An asparagine in a loop between two helices lay at the heart of the site on this target, an HTH cro/C1-type domain-containing protein from Nitrosomonas. The binder was a nanobody of 117 residues. All structures and binding changes came from a computational model assessing predicted interfaces, and none was measured.

Target sequence: MLTEYGRLIRESRLEIGETLMSMATHMKENLSYLSGIETGRIAADDLVITKTHKFFLLRGLNLDIDLMLRLAKKKNDTFKDSLLFKR

Starting nanobody: QVQLQESGGGLVQAGGSLRLSCAASGSTSRISAMGWYRQAPGKQRELVAVIYSGSIEYADSVKGRFTISRDNAKNTVYLQMDSLRPEDTAVYYCNAGIKGSPSAQYWGQGTQVTVSS

Predicted structure:
Amino acid sequence: MLTEYGRLIRESRLEIGETLMSMATHMKENLSYLSGIETGRIAADDLVITKTHKFFLLRGLNLDIDLMLRLAKKKNDTFKDSLLFKR
Amino acid sequence: QVQLQESGGGLVQAGGSLRLSCAASGSTSRISAMGWYRQAPGKQRELVAVIYSGSIEYADSVKGRFTISRDNAKNTVYLQMDSLRPEDTAVYYCNAGIKGSPSAQYWGQGTQVTVSS
């Protein structure tokens, strides 16, 4: 399942018509790193969040950076109850 | 329900200056960021400058020549353009980003800037 941050980034990237590869190329970031962030395997730190925000600004999408920071810091608080509440 | 009105465009000789203004009206309490994009004929719209959360970003092509500022009480953003060049000729669009909304942003109608050599 995508995190809220990962969903925001994926939906924003698709809105401006960018592939993950082209985004990685423009940001000068590793493709697996950005994929990990988008899918929730890797936590985004403030540096990559700032670079990501600038990437979207340069392409005409003025995202709320405070929203991005808030979503990236959000914790999954349901990890202990996953098996107990799935059914 | 944010409306953006640009002003200050016009014709100027190379090396000259212009100051653009963009006044926001409507639901302005929700504005998180304001800035300027530009589009020359046959080109894609590109970032010029944006001011957000105490930060400012400029396109590399305008650094040192353009200055963005914002009057939060008036919900107005300004673009001071100095040392203008013919390649700065474009329609300049005001842009506003919205707090807490992942895809909400608004655009002005555009103002023409023409720099003659």
């Amino acid at each position: 399942m995508l995190t809220e941050y990962g969903r925001l980034i994926r939906e924003s990237r698709l809105e401006i018509g960018e592939t993950l590869m082209s985004m990685a190329t423009h940001m000068k970031e590793n493709l697996s790193y950005l994929s990990g962030i988008e899918t929730g395997r890797i936590a985004a730190d403030d540096l990559v969040i700032t670079k990501t925000h600038k990437f979207f600004l340069l392409r005409g999408l003025n995202l709320d950076i405070d929203l991005m920071l808030r979503l990236a810091k959000k914790k999954n608080d349901t990890f202990k109850d996953s098996l107990l509440f799935k059914r | 329900q944010v409306q953006l009105q640009e002003s200050g465009g016009g014709l100027v000789q190379a090396g000259g200056s212009l100051r653009l203004s963009c006044a926001a009206s409507g639901s302005t309490s929700r504005i998180s960021a304001m800035g300027w994009y530009r589009q020359a004929p046959g080109k894609q719209r590109e970032l010029v400058a944006v001011i957000y959360s105490g930060s400012i970003e400029y396109a590399d092509s305008v650094k040192g020549r353009f200055t963005i500022s914002r009057d939060n009480a008036k919900n107005t953003v300004y673009l001071q353009m100095d040392s203008l060049r013919p390649e700065d000729t474009a329609v300049y669009y005001c842009n506003a980003g919205i707090k807490g909304s992942p895809s909400a942003q608004y655009w002005g109608q555009g103002t023409q800037v023409t720099v003659s050599s």

Numbering ran sequentially along each chain, without an antibody scheme. The asparagine, target N62, belonged to the loop from G60 to D64. At the start, binder N95, G100 and Q105 in CDR3 hydrogen-bonded to this loop, while binder P102 rested against target L8 and L67. CDR2 and framework residues Y37 and L47 covered the stretch from target H53 to G60. Each variant was compared with the baseline, the best design up to that point.

## Variant 1: A33H + G97H

A33H + G97H made predicted binding much weaker, and both changes were dropped. Binder A33 in CDR1 and G97 in CDR3 had only grazed target N62. With two histidines there, no reliable complex was predicted. The rings may have crowded the loop, although their separate effects were unresolved.

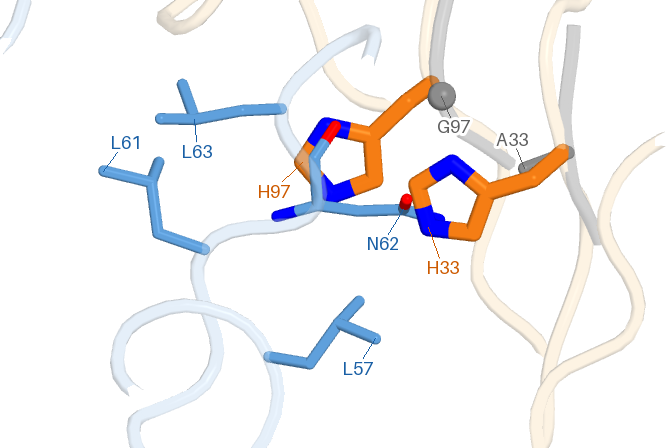
A33H + G97H overlaid on the baseline pose near target L57, L61, N62 and L63, with old side chains gray, new ones orange and target residues blue. Dashes in these pictures mark polar contacts in a single prediction; some don't hold up in repeat predictions, and the text doesn't count them.

## Variant 2: Y52F

The Y52F variant was predicted to bind more tightly and became the baseline. In CDR2, the tyrosine had lain against target H53, L57 and I65, and phenylalanine retained H53 and I65. The tyrosine hydroxyl had no hydrogen bond to the target, so removing it plausibly suited this largely nonpolar patch.

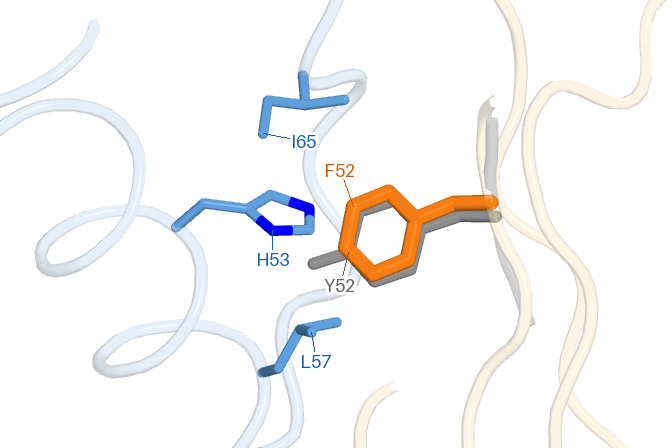
Y52F beside target H53, L57 and I65.

## Variant 3: A33H

A33H rendered the binder far less sticky in the model and was rejected. The alanine's slight contact with target N62 gave way to an uncertain binding pose. This change was therefore damaging without G97H, probably because the loop left little room for a ring.

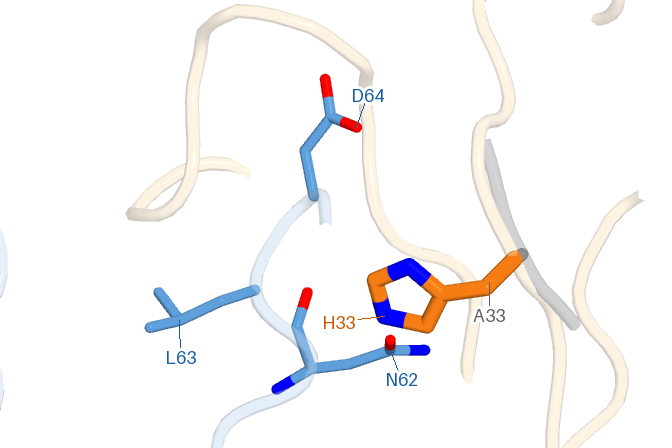
A33H overlaid on the baseline pose near target N62, L63 and D64.

## Variant 4: P102F

P102F left predicted binding about the same and was not adopted. In this baseline, the CDR3 proline touched target L8, and phenylalanine reached both L8 and E11. The added contact may have been offset by the loss of proline's rigidity.

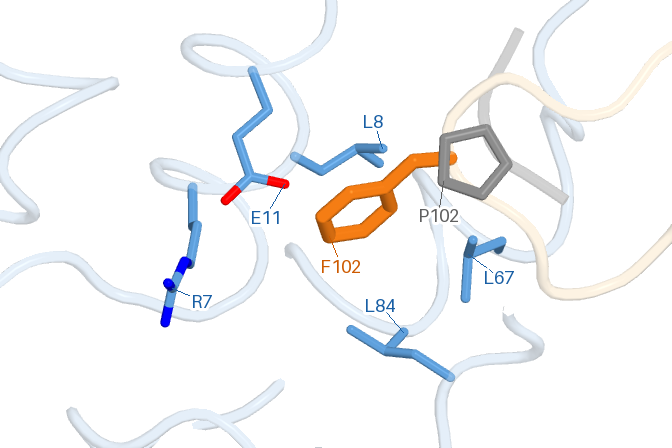
P102F among target R7, L8, E11, L67 and L84.

## Variant 5: G100N + S103G

The G100N + S103G variant was expected to bind more tightly, and both CDR3 changes entered the baseline. Binder N100 kept the glycine's backbone hydrogen bond to target D64 and added one to target R70, a good donor for an amide oxygen. Binder position 103 lost its hydrogen bond to target E15 and, as glycine, brushed target L61 and L63. The new bond or a more adaptable loop could have helped, but neither change was tested alone.

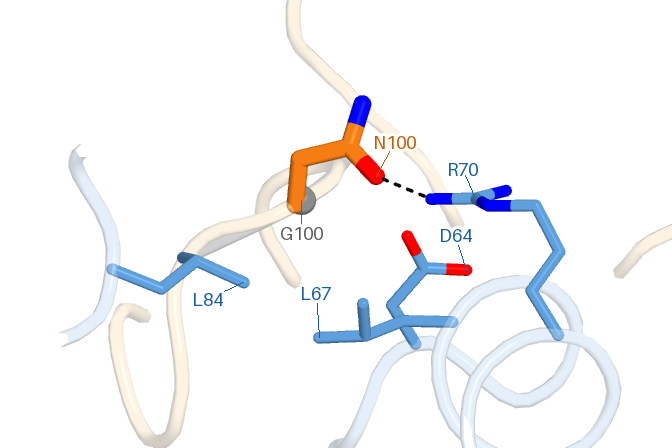
G100N near target D64, L67, R70 and L84.

## Variant 6: S32T

S32T reduced the binder's modelled grip and was discarded. Both serine and threonine at this CDR1 position leaned against target D64. The extra methyl group may have fitted poorly beside a carboxylate, but the unchanged contact did not explain the loss.

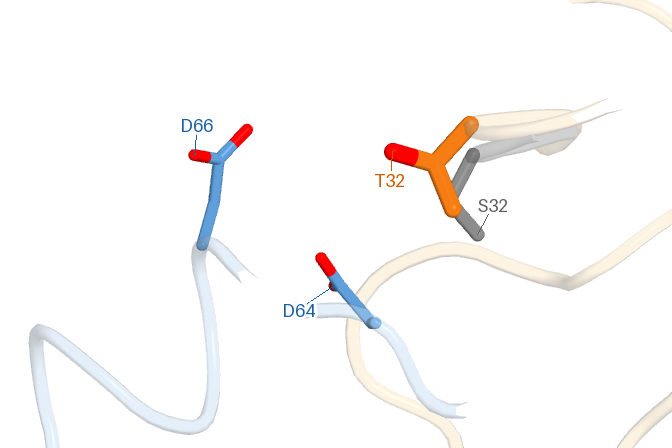
S32T beside target D64 and D66.

## Variant 7: E57S + P102S

E57S + P102S weakened predicted binding greatly, and neither change was kept. Binder E57 in CDR2 had formed a salt bridge with target K54 and lain along K54 and L57, while binder P102 had contacted target L8 and L67. The model could not place the variant with confidence. The serines removed both a charge and a nonpolar surface, and either loss could have been responsible.

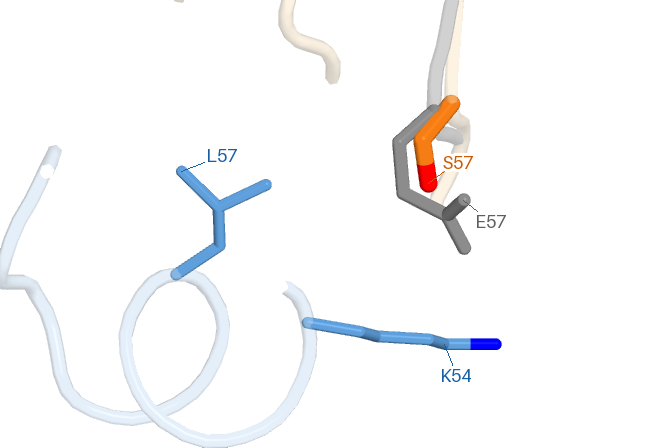
E57S overlaid on the baseline pose near target K54 and L57.

## Variant 8: P102F

On the baseline now carrying G100N + S103G, the P102F variant was predicted to bind more tightly and was carried forward. Proline had contacted target L8 and L67, whereas phenylalanine spread across target R7, L8 and E11. An aromatic ring can cover both a leucine and the aliphatic stems of charged residues. Because the same change had been neutral in variant 4, the altered CDR3 probably positioned the ring better.

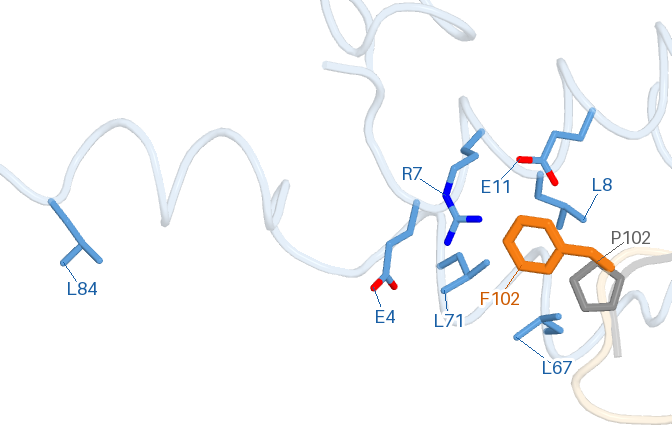
P102F among target E4, R7, L8, E11, L67, L71 and L84.

## Variant 9: E57R

E57R left the binder much less sticky in the prediction and was rejected. The glutamate's salt bridge and its contacts with target K54 and L57 were replaced by no dependable pose. Arginine could not pair with the lysine and probably repelled it.

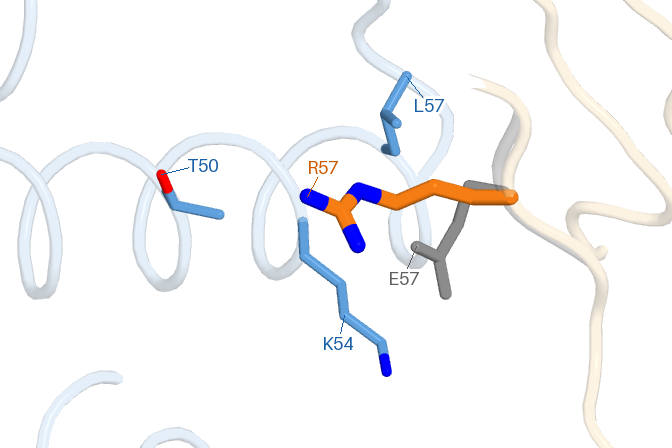
E57R overlaid on the baseline pose near target T50, K54 and L57.

## Variant 10: E57D + N100R

E57D + N100R made computed binding much weaker, and the baseline stood. The original residues had linked to target K54, D64 and R70, but the variant had no credible placement. Aspartate kept the charge yet may have been too short to reach K54, while arginine brought a positive charge near R70. The two effects could not be separated.

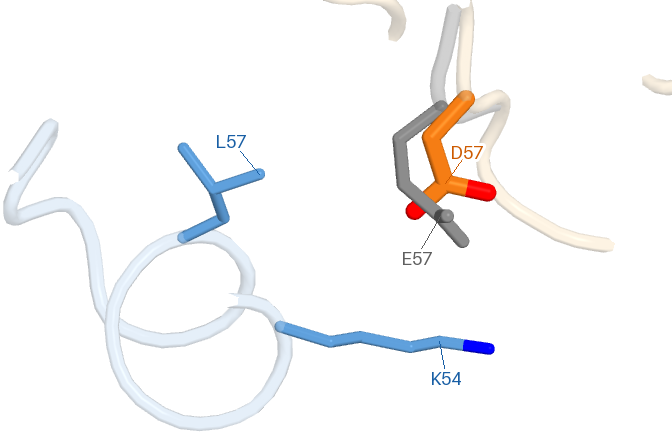
E57D overlaid on the baseline pose near target K54 and L57.

## Variant 11: N100V

The N100V variant was expected to bind far less tightly and was dropped. Asparagine had bonded to target D64 and R70, whereas valine yielded no reliable complex. Losing the R70 bond seemed an incomplete explanation, since the original glycine had also lacked it. Branched valine may have disfavored a backbone shape accessible to glycine and asparagine.

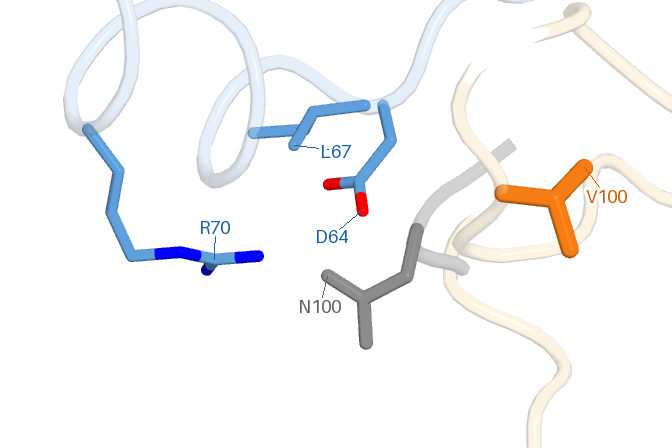
N100V overlaid on the baseline pose near target D64, L67 and R70.

## Variant 12: N95I

N95I sharply reduced the binder's predicted hold and was not retained. Binder N95, at the base of CDR3, had hydrogen-bonded to target N62, and with isoleucine the pose became uncertain. A hydrocarbon side chain probably left the target's amide without a partner.

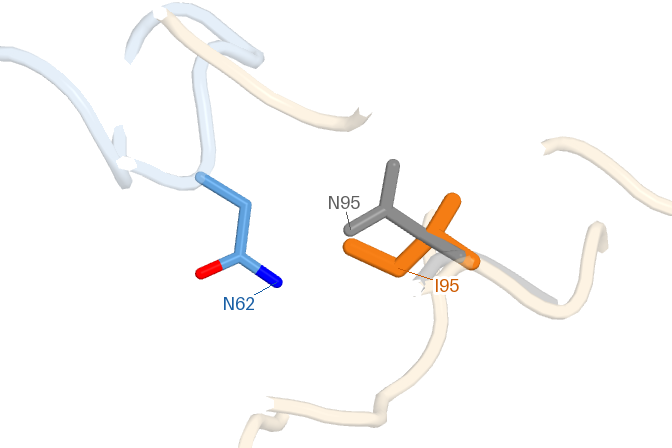
N95I overlaid on the baseline pose near target N62.

## Variant 13: A96E

A96E made modelled binding much weaker and was discarded. This CDR3 alanine had only skimmed target N62, and glutamate gave no trustworthy pose. A long, charged side chain may have disturbed the base of CDR3, although the contacts did not establish a cause.

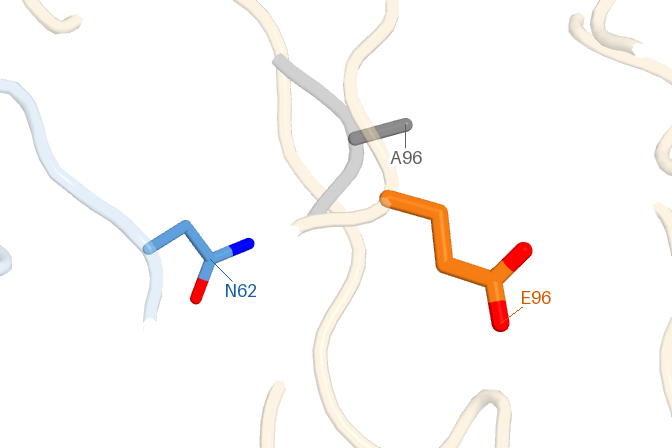
A96E near target N62.

## Variant 14: K99G

The K99G variant was predicted to bind far less tightly, leaving the baseline unchanged. The CDR3 lysine had made only marginal contact with target D64, yet the glycine variant could not be placed reliably. That contact hardly explained so large a loss. Weaker charge attraction or a looser CDR3 may have contributed.

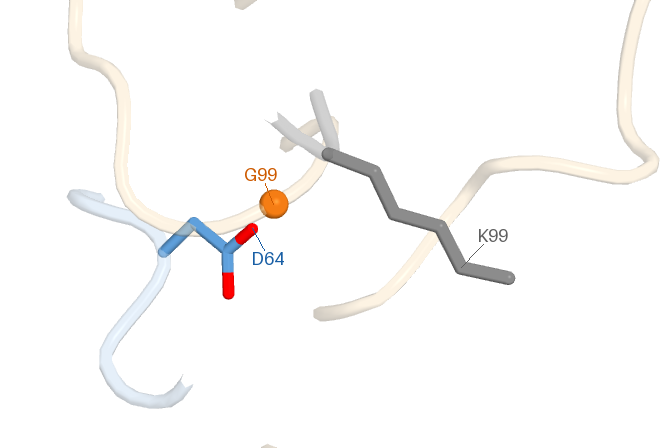
K99G overlaid on the baseline pose near target D64.

## Variant 15: V50L

V50L rendered the binder far less sticky in the model and was rejected. The CDR2 valine had rested against target L57, and leucine kept that contact while also reaching target N62. The additional contact may have represented crowding, with a nonpolar group pressed against the polar amide.

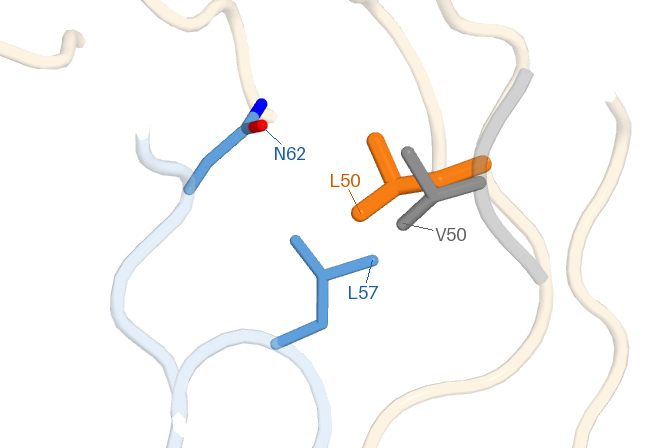
V50L beside target L57 and N62.

## Variant 16: S53Y

S53Y weakened predicted binding greatly and was dropped. Binder S53 in CDR2 had hydrogen-bonded to target D66, whereas tyrosine produced no convincing complex. Tyrosine also has a hydroxyl, but its ring probably carried that group too far out to preserve the bond.

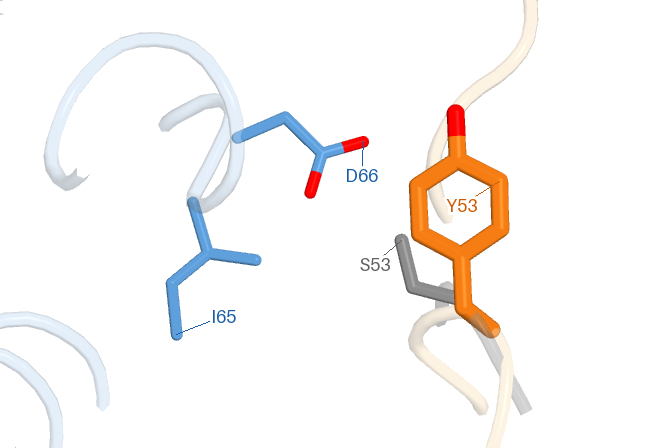
S53Y overlaid on the baseline pose near target I65 and D66.

## Variant 17: I98R

The I98R variant was expected to bind less tightly and was not adopted. In CDR3, both isoleucine and arginine only grazed target D64, and no salt bridge appeared. Binder F102 gained contacts with target L67 and L71, suggesting a shift in the loop, but these contacts did not account for the decline.

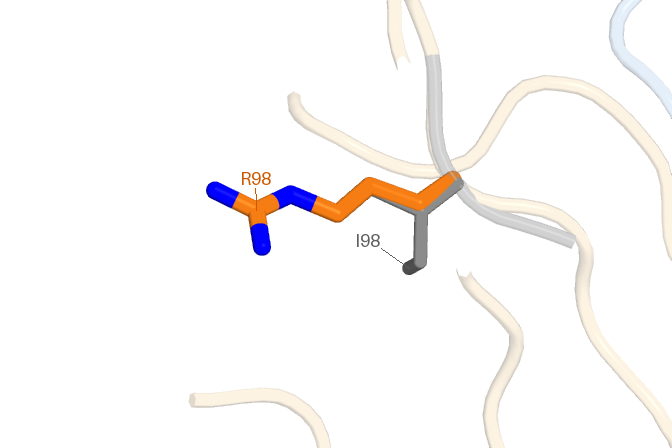
Close-up of I98R, with no target residue near enough to be drawn.

## Variant 18: E57Y

E57Y left the binder with a much poorer modelled grip and was rejected. Glutamate had contacted target K54 and L57, while tyrosine gave no dependable pose. The ring offered nonpolar surface but no negative charge, again suggesting that the salt bridge to K54 mattered.

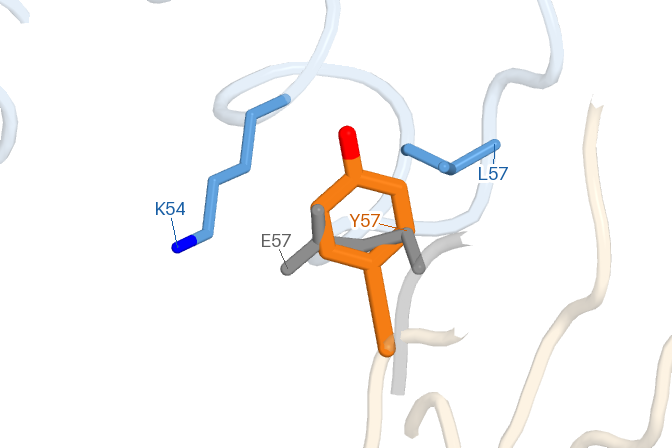
E57Y overlaid on the baseline pose near target K54 and L57.

## Final design and target preferences

The best design was variant 8, carrying Y52F + G100N + P102F + S103G. Its interface was predicted with confidence, and its computed binding was far stronger than that of the starting nanobody.

Final sequence: QVQLQESGGGLVQAGGSLRLSCAASGSTSRISAMGWYRQAPGKQRELVAVIFSGSIEYADSVKGRFTISRDNAKNTVYLQMDSLRPEDTAVYYCNAGIKNSFGAQYWGQGTQVTVSS

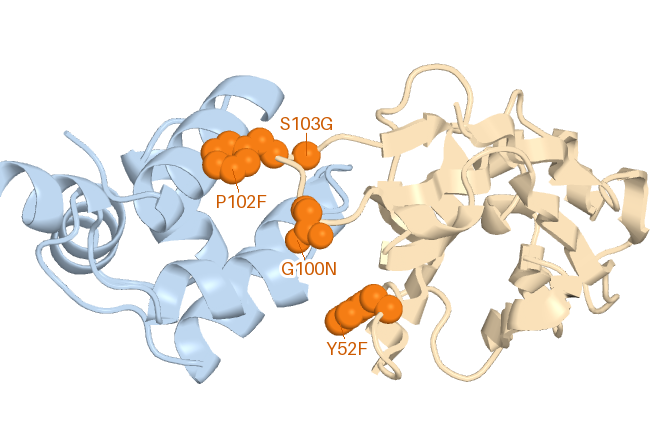
The whole final complex, with the target pale blue, the binder pale orange and side chains differing from the start shown as orange spheres.

The predictions favored precisely sized polar partners: binder N95 for target N62, S53 for target D66, E57 for target K54, and N100 for target D64 and R70. They also favored phenylalanine at binder position 52, against target H53 and I65, and at position 102, against target R7, L8 and E11, the latter only once G100N + S103G was present. Binder Y37, L47 and Q105 contacted the stretch from target L57 to N62 at both start and finish, but were never varied.

Near target N62 and D64, the predictions favored keeping binder S32, A33, V50 and A96 compact, and leaving I98 and K99 in place despite their slight contacts. They argued against added bulk beside this loop, hydrophobic replacements for its hydrogen-bonding partners, and removal of the negative charge facing target K54.